# Substitutions in a minibinder against an immunity protein 40 domain

The target is an immunity protein 40 domain-containing protein from the Bacteroidota/Chlorobiota group.

Target sequence: MKKELWYLGFLNEKGRALSADYESEEKALSVEDALQAIELLSEEKIAIYGGEILTEADGELVYAHDIWGKEYYYLNWYCDKSDDEERADYLQRSYDKAKEGIVEARKVADRLVKKCYIVLVTEYIHLT

Starting binder sequence: MRLTLSSPGRLRLAWRNFDFAVARYRNGLITEEQFRQKLQDLREVVREYDPDVDVDFEEYFNQ

Predicted starting complex, target first:
């Protein structure tokens, strides 16, 4: 049995819609699914520009920093490419940065006893 | 500018990156030239999503 190797298919299968009230190509992933998604994006050579940490409040997804406290705004991350950086180096750095961000968010969520979801912003989702 | 999850992720990241750039500029961690580049980067992304919005960030240089 072959698993789908493409990130967009994985996101569609595993992702949670951001809202019942609007459509978006972006979806939220559990921590474990987000870590798996990095592997798929790495295989496809797609950069991860950054990510956002969400939590659940009253059955809806909201920014974690709006619920956990503004001091957790730093958990959202951004990984910009330098002009003199080779693409292969940037890609690897973007995956490493994403892994670090997801692990830190999980640590905070566990300490606070809160649900943790990740939205990855990648090269696939430029305009929606 | 207030952004919500209904806004595109690319736009949300551009504004977040700019928020970090403002803080770094105000704390003397980047030069005015570097900050102006960050402002231009944001303008380019904003223009892609709403070409009628002209983002005037002059107030960021007065704080």
């Amino acid at each position: 049995m072959k698993k789908e190797l493409w990130y967009l298919g994985f996101l569609n299968e595993k992702g949670r819609a951001l809202s019942a009230d609007y459509e978006s190509e972006e979806k939220a992933l559990s921590v474990e699914d987000a870590l798996q998604a990095i592997e798929l994006l790495s295989e496809e050579k797609i950069a991860i520009y950054g990510g956002e940490i969400l939590t659940e409040a009253d059955g809806e997804l909201v920014y974690a920093h709006d619920i956990w406290g503004k001091e957790y705004y730093y958990l959202n991350w951004y990984c910009d490419k330098s002009d003199d950086e080779e693409r292969a180096d940037y890609l690897q750095r973007s995956y490493d940065k994403a892994k670090e961000g997801i692990v830190e968010a999980r640590k905070v969520a566990d300490r606070l006893v809160k649900k943790c979801y990740i939205v990855l912003v990648t090269e696939y989702i430029h305009l929606t | 500018m207030r952004l919500t999850l209904s806004s595109p992720g690319r736009l949300r990241l551009a504004w977040r990156n700019f928020d970090f750039a403002v803080a770094r500029y105000r704390n003397g961690l980047i030069t005015e030239e570097q900050f102006r580049q960050k402002l231009q980067d944001l303008r380019e992304v904003v223009r892609e999503y709403d070409p009628d919005v002209d983002v005037d960030f002059e107030e960021y240089f007065n704080q």

All structures and binding effects described here are computed predictions, and none has been measured.

1. Of the starting design, which is the first reference, and its Phe20→Arg + Tyr49→Lys mutant, the better predicted binder is the reference, by far. Binder Phe20, in helix 1, rests on target Tyr73, and binder Tyr49, in helix 2, on target Leu127. The mutant has no reliable pose. Trading aromatic rings for charged chains may cost nonpolar packing, but neither substitution is tested alone.

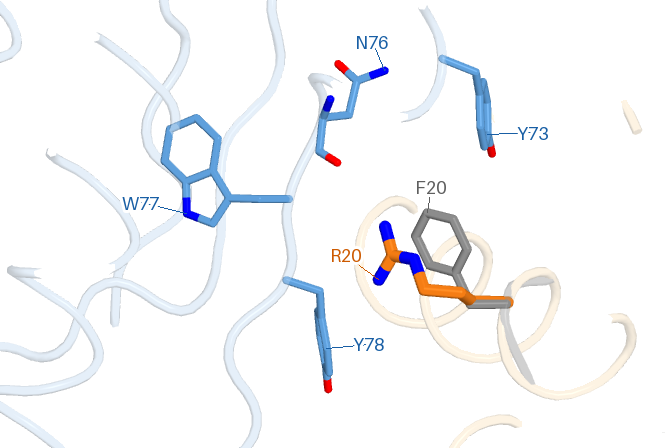
Phe20→Arg laid onto the reference pose near target Tyr73, Asn76 and Tyr78, with the old side chain gray, the new one orange and target residues blue. Throughout, dashed lines are the polar contacts of just the one model drawn; the description keeps to bonds found in a majority of the models.

2. If Arg16→Phe + Asn17→Gln is introduced into helix 1, binding is predicted to weaken. In the reference, binder Arg16 forms a salt bridge with target Glu52 and lies against Tyr73 and Asn76, while binder Asn17 meets target Tyr78. Phenylalanine cannot keep the ion pair and may be too rigid for the site, although the mutant's placement is too uncertain to show this.

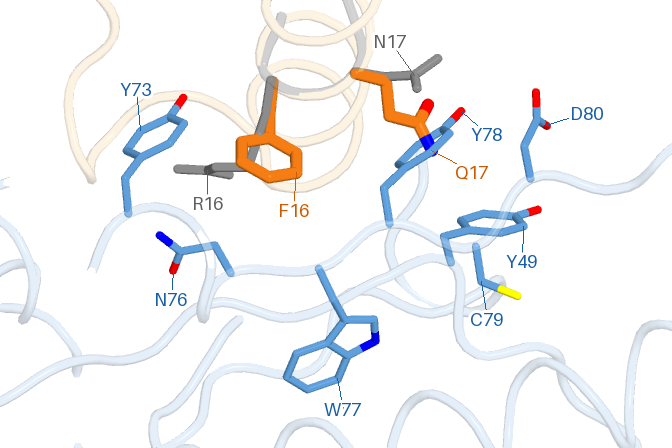
Arg16→Phe + Asn17→Gln laid onto the reference pose beside target Tyr73, Asn76 and Tyr78.

3. Toward this target, the Leu5→Ile + Arg10→Phe mutant is predicted to be a far worse binder than the reference. Binder Leu5 reaches from the N-terminal loop to target strand residues Leu54 and Tyr63, and binder Arg10 leans from helix 1 onto target Tyr49. No dependable complex emerges. The altered branching at position 5, the lost charge at position 10, or both could be responsible.

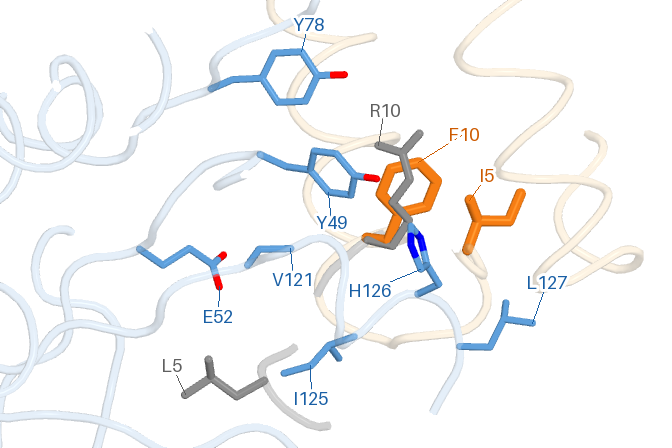
Leu5→Ile + Arg10→Phe superimposed on the reference pose, with target Tyr49, Glu52 and Ile125.

4. In predicted binding, the Thr4→Ser + Arg16→Met mutant is improved, and it becomes the reference. Binder loop position 4 only grazes target Tyr63 with either side chain. Binder Met16 gives up the salt bridge to target Glu52, keeps Tyr73 and Asn76, and adds Trp77 and Tyr78. A flexible thioether suits aromatic surroundings, so broader packing plausibly outweighs the lost ion pair, though Ser4 may also contribute.

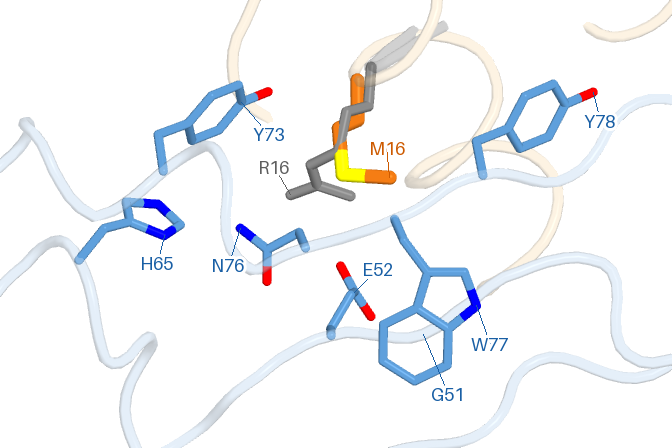
Arg16→Met among target Glu52, Tyr73, Asn76, Trp77 and Tyr78.

5. Next to the reference, the Arg12→Tyr + Leu13→Met mutant is expected to bind far worse. In helix 1, binder Arg12 pairs with target Glu26 and Glu52 and hydrogen-bonds to Tyr63, while binder Leu13 covers target Tyr49, Gly50, Tyr78 and Val121. The mutant cannot be placed with confidence. Tyrosine offers the glutamates no countercharge, a likely penalty, and methionine may fit less snugly than leucine.

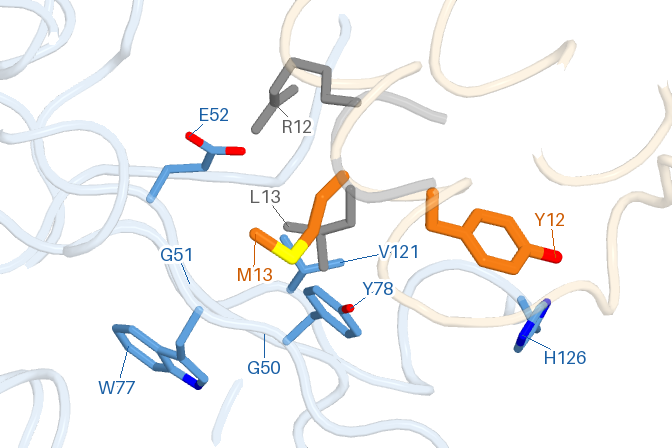
Arg12→Tyr + Leu13→Met near target Gly50, Glu52, Tyr78 and Val121.

6. Between the reference and the Arg10→Leu + Leu13→Phe mutant, the prediction strongly favors the reference. Both original side chains touch target Tyr49, and binder Leu13 also lies over target Gly50, where the strand backbone forms the surface. A larger ring may be awkward there, and removing arginine may lessen attraction to this acidic target. Without a trustworthy mutant pose, both remain conjectures.

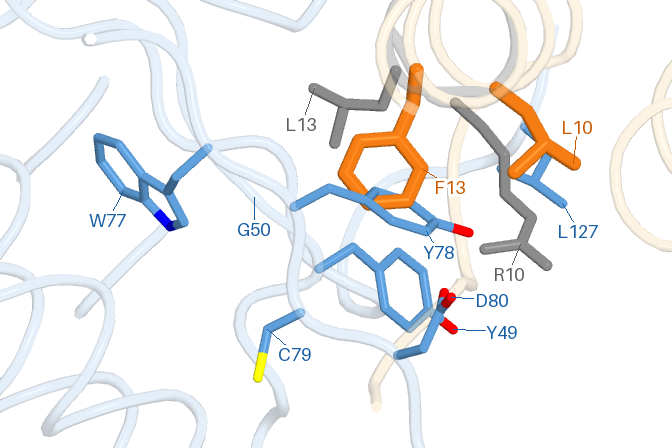
Arg10→Leu + Leu13→Phe laid onto the reference pose by target Tyr49, Gly50 and Tyr78.

7. If the binder takes on Arg2→Asp + Tyr49→Leu, its modelled binding weakens sharply. Binder Arg2, in the loop, makes a salt bridge with target Asp66, whereas binder Tyr49 now only brushes target Leu127. The mutant's position is unresolved, but reversing the charge would turn attraction to Asp66 into repulsion, which seems the likelier cause.

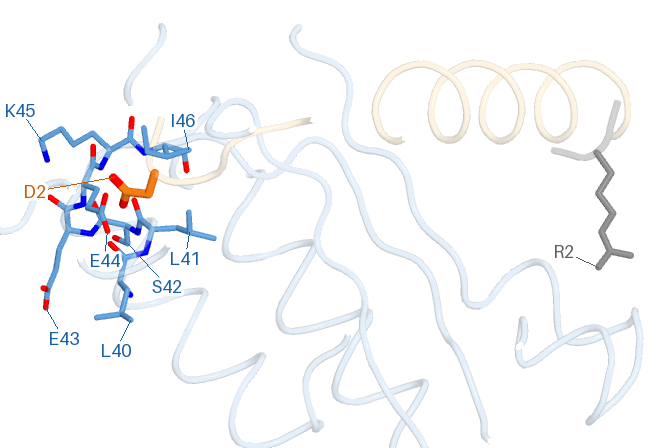
Arg2→Asp superimposed on the reference pose, with target residues Leu40 through Ile46.

8. For this target, the Arg12→Ile + Met16→Thr mutant is computed to be a much poorer binder than the reference. It replaces long side chains with shorter, β-branched ones that are less suited to a helix, and yields no credible pose. Isoleucine cannot pair with target Glu26 and Glu52, and threonine probably cannot span target Tyr73, Asn76, Trp77 and Tyr78 as methionine does.

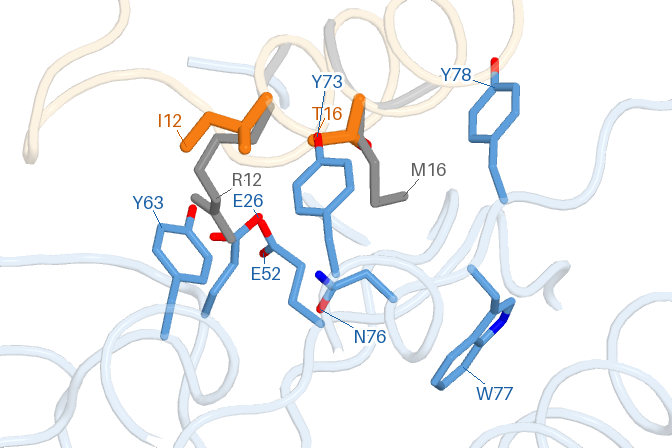
Arg12→Ile + Met16→Thr laid onto the reference pose near target Glu26, Glu52, Tyr73 and Trp77.

9. As to binding, the Leu13→Phe + Asp19→Pro mutant is predicted to be severely impaired. Binder Asp19 rests against target Tyr73 and hydrogen-bonds to it. Proline would remove that bond and could distort helix 1, while phenylalanine must fit leucine's place over target Gly50 and Val121. No reliable complex is available to separate these effects.

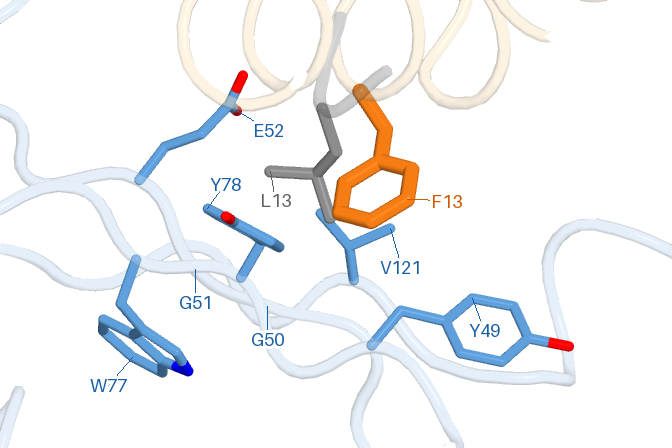
Leu13→Phe beside target Tyr49, Gly50, Tyr78 and Val121.

10. Compared with the reference, the Val45→Arg + Tyr49→Lys mutant is predicted to bind better, and both helix 2 substitutions are carried forward. Binder Val45 has no lasting target contact, but the longer, cationic Arg45 forms a salt bridge with target Asp80. Binder position 49 loses only its faint touch on target Leu127. Elsewhere, target Tyr78 gains a hydrogen bond from binder Arg24 and loses its packing with binder Leu13. The new ion pair is a plausible source of the gain, though it is not isolated. Acceptance of Lys49 here also suggests that Phe20→Arg is the main liability in mutant 1.

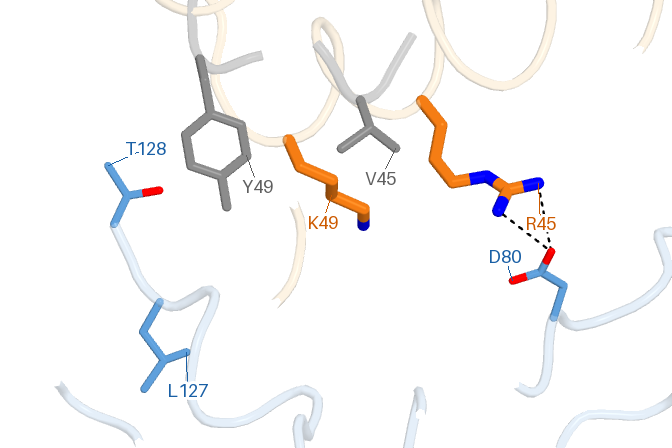
Val45→Arg + Tyr49→Lys with target Asp80, Leu127 and Thr128.

11. Of the reference and the Leu3→Gln + Trp15→Leu mutant, the reference is much the better binder in the prediction. Binder Leu3, in the loop, nestles against target Tyr63 and Tyr73, while Trp15 of helix 1 hardly reaches the latter. The mutant has no well-defined pose. A polar amide may serve poorly against those rings, and tryptophan could matter in ways its slight contact does not reveal.

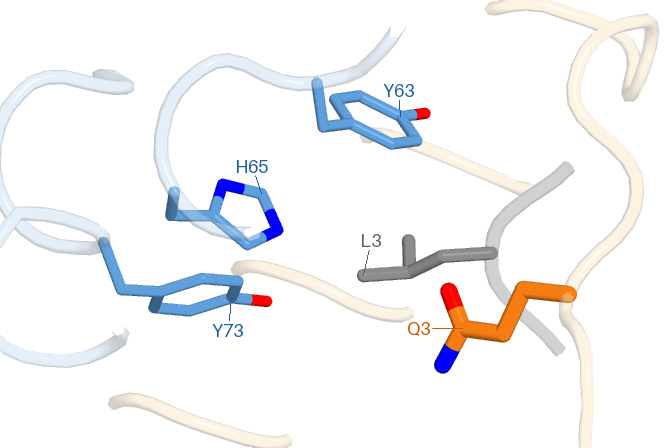
Leu3→Gln laid onto the reference pose near target Tyr63, His65 and Tyr73.

12. If Arg10→His + Asn17→Gln is introduced, binding is expected to improve, and this mutant becomes the reference. Binder position 10 trades packing on target Tyr49 for a light touch on Ile125. Binder Gln17 stays against target Tyr78 but lacks the hydrogen bonds that Asn17 by now makes to Tyr78 and Asp80. These local losses do not explain the gain. It may arise elsewhere, as binder Leu5 picks up target Val62 and binder Lys49 hydrogen-bonds to the backbone of target Ile125.

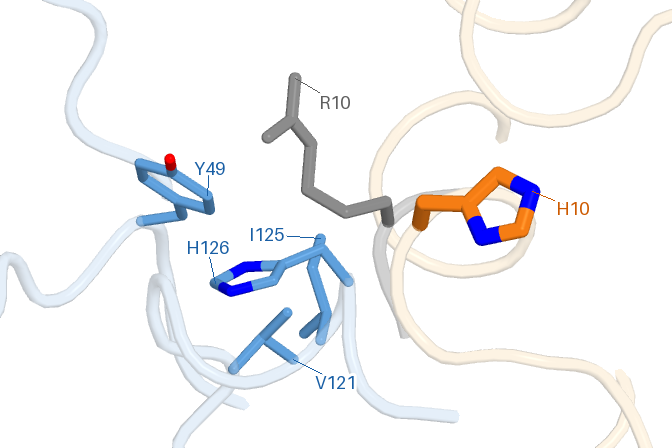
Arg10→His near target Tyr49, Val121, Ile125 and His126.

13. Toward the target, the Leu5→Phe + Gln17→Ala mutant is a far weaker predicted binder than the reference. Binder Phe5 retains target Leu54, Val62 and Tyr63, adding Leu18 and a backbone hydrogen bond to Tyr22, and binder Ala17 still meets target Tyr78. However, binder Phe20, Arg24 and Lys38 lose their respective contacts with target Asn76, Tyr78 and Asp80. Losses along the helices appear to outweigh the gains in the loop.

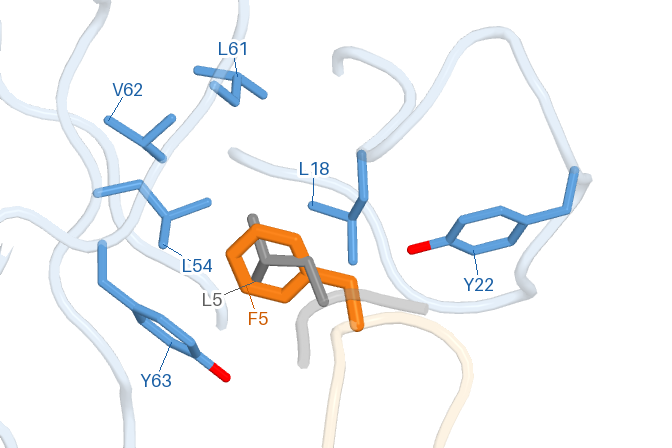
Leu5→Phe among target Leu18, Tyr22, Leu54, Val62 and Tyr63.

14. In modelled binding, the Pro8→Met + Gln17→Ile mutant is greatly impaired. Binder Pro8, just before helix 1, sits against target Tyr22, whereas Met8 finds no steady partner; binder Ile17 keeps target Tyr78. The pose shifts, and although binder Arg12 and Leu13 gain packing, Leu5 leaves target Leu54, Val62 and Tyr63. Proline's rigidity may help hold the loop on that patch, but isoleucine could also drive the shift.

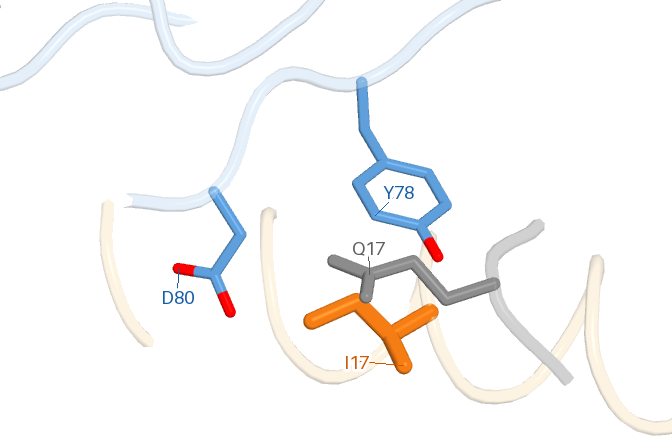
Gln17→Ile beside target Tyr78 and Asp80.

15. Next to the reference, the Leu13→Phe + Lys49→Leu mutant is predicted to bind worse. Binder Phe13 keeps leucine's partners and adds target Tyr78. Binder Leu49 still touches target His126, but its side chain cannot hydrogen-bond to the Ile125 backbone. The binder loop gains contacts with target Leu61 and Ser19, and binder Arg12 exchanges packing on target Glu52 for a hydrogen bond to Tyr63. These additions apparently fail to offset the lost interactions or the extra bulk.

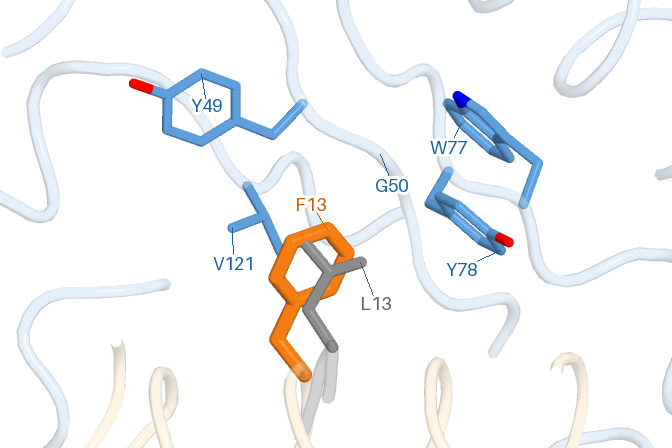
Leu13→Phe against target Tyr49, Gly50, Trp77, Tyr78 and Val121.

16. Between the reference and the Leu3→Val + His10→Asp mutant, predicted binding favors the reference by a wide margin. Binder Leu3 lies on target Tyr63, and binder His10 skims target Ile125. The mutant gives no convincing arrangement. Valine may be too short to reach the ring, and aspartate may be unwelcome against an already acidic protein.

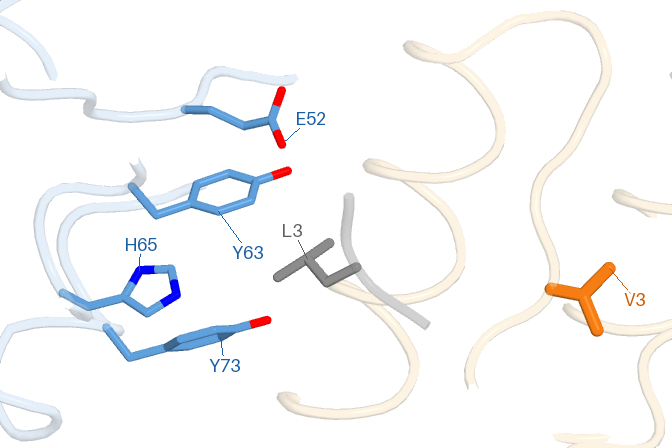
Leu3→Val superimposed on the reference pose near target Tyr63, His65 and Tyr73.

17. If the binder receives Arg45→Lys + Lys49→Arg, computed binding weakens. Binder Lys45 preserves the salt bridge to target Asp80, while binder Arg49 lies against target Tyr49 and His126 without bonding to the Ile125 backbone. Binder His10 and Met16 gain packing, but Leu5, Phe20 and Lys38 lose target Val62, Asn76 and Asp80, respectively. Since charge is conserved, side-chain geometry seems to matter.

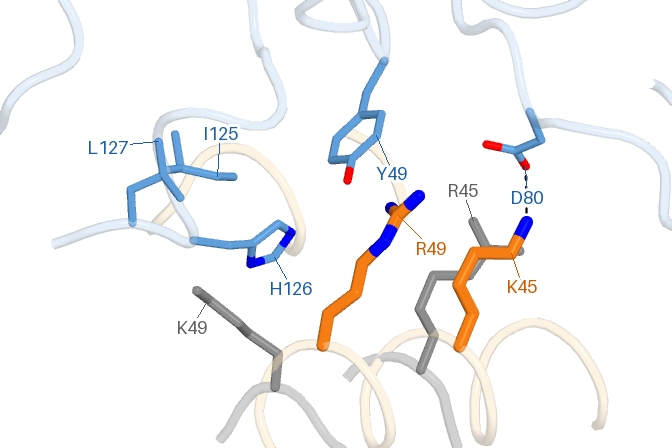
Arg45→Lys + Lys49→Arg with target Tyr49, Asp80, Ile125 and His126.

18. For this target, the Gln17→Arg + Arg45→Met mutant is expected to be a worse binder than the reference. Binder Arg17 keeps target Tyr78 and pairs with Asp80, but Met45 makes no lasting contact and binder Lys38 loses its own bridge to Asp80. Binder Met16 regains target Tyr73, while binder Leu5 and Phe20 lose target Val62 and Asn76. A charge supplied from helix 1 apparently does not replace the ion pairs from helix 2.

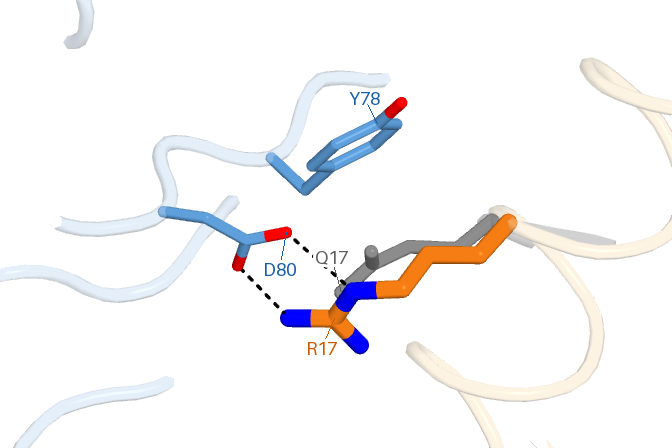
Gln17→Arg beside target Tyr78 and Asp80.

19. As to binding, the Leu5→Ile + Ser7→Tyr mutant is predicted to be heavily impaired. Binder Leu5 fits against target Leu54, Val62 and Tyr63, and binder Ser7 only grazes target Tyr22. The mutant's placement is uncertain. Isoleucine also accompanies a large loss in mutant 3, hinting that β-branching suits position 5 poorly, though bulky Tyr7 could itself disturb the loop.

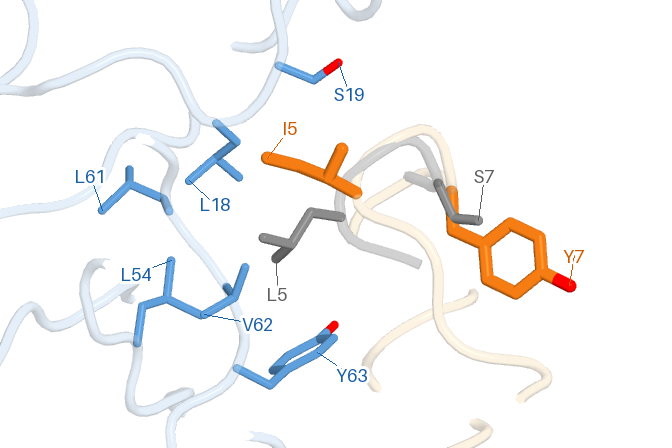
Leu5→Ile + Ser7→Tyr laid onto the reference pose near target Leu18, Leu54, Val62 and Tyr63.

The best design overall is mutant 12, which carries Thr4→Ser + Arg10→His + Arg16→Met + Asn17→Gln + Val45→Arg + Tyr49→Lys. It is predicted to bind far better than the starting design, and its interface is modelled with confidence.

Final binder sequence: MRLSLSSPGHLRLAWMQFDFAVARYRNGLITEEQFRQKLQDLRERVREKDPDVDVDFEEYFNQ

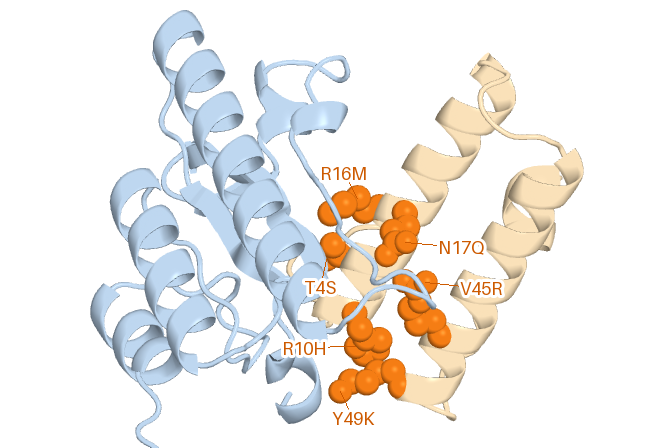
The whole final complex, with the target pale blue, the binder pale orange and the side chains that differ from the start as orange spheres.

The predictions favor a binder that covers the target's tyrosine-rich face with well-fitted nonpolar groups and meets nearby carboxylates with positive charge. On helix 1, this means Arg12 for target Glu26 and Glu52, Leu13 over target Tyr49, Gly50 and Val121, flexible Met16 against target Asn76 and Trp77, and aromatic Phe20 among target Tyr73, Tyr74 and Tyr78. The binder's Gly9 backbone, Asp19 and Arg24 add hydrogen bonds to target Glu26, Tyr73 and Tyr78, respectively. Binder His10 and Gln17 are favored as a pair.

In the binder loop, the predictions favor Leu3 and Leu5 around target Tyr63, and Pro8 against target Tyr22. On helix 2, they favor cationic Lys38 and Arg45 at target Asp80, with Lys49 donating a hydrogen bond to the backbone of target Ile125.

They disfavor designs that remove the binder's positive charge at position 2, 12 or 45, enlarge Leu5 or Leu13 to phenylalanine, put β-branched residues at position 3, 5 or 16, make Leu3 or Phe20 polar, or place proline within helix 1. Because all substitutions come in pairs, these preferences for individual positions are inferences. A new local contact is best judged alongside whatever the rest of the interface gives up.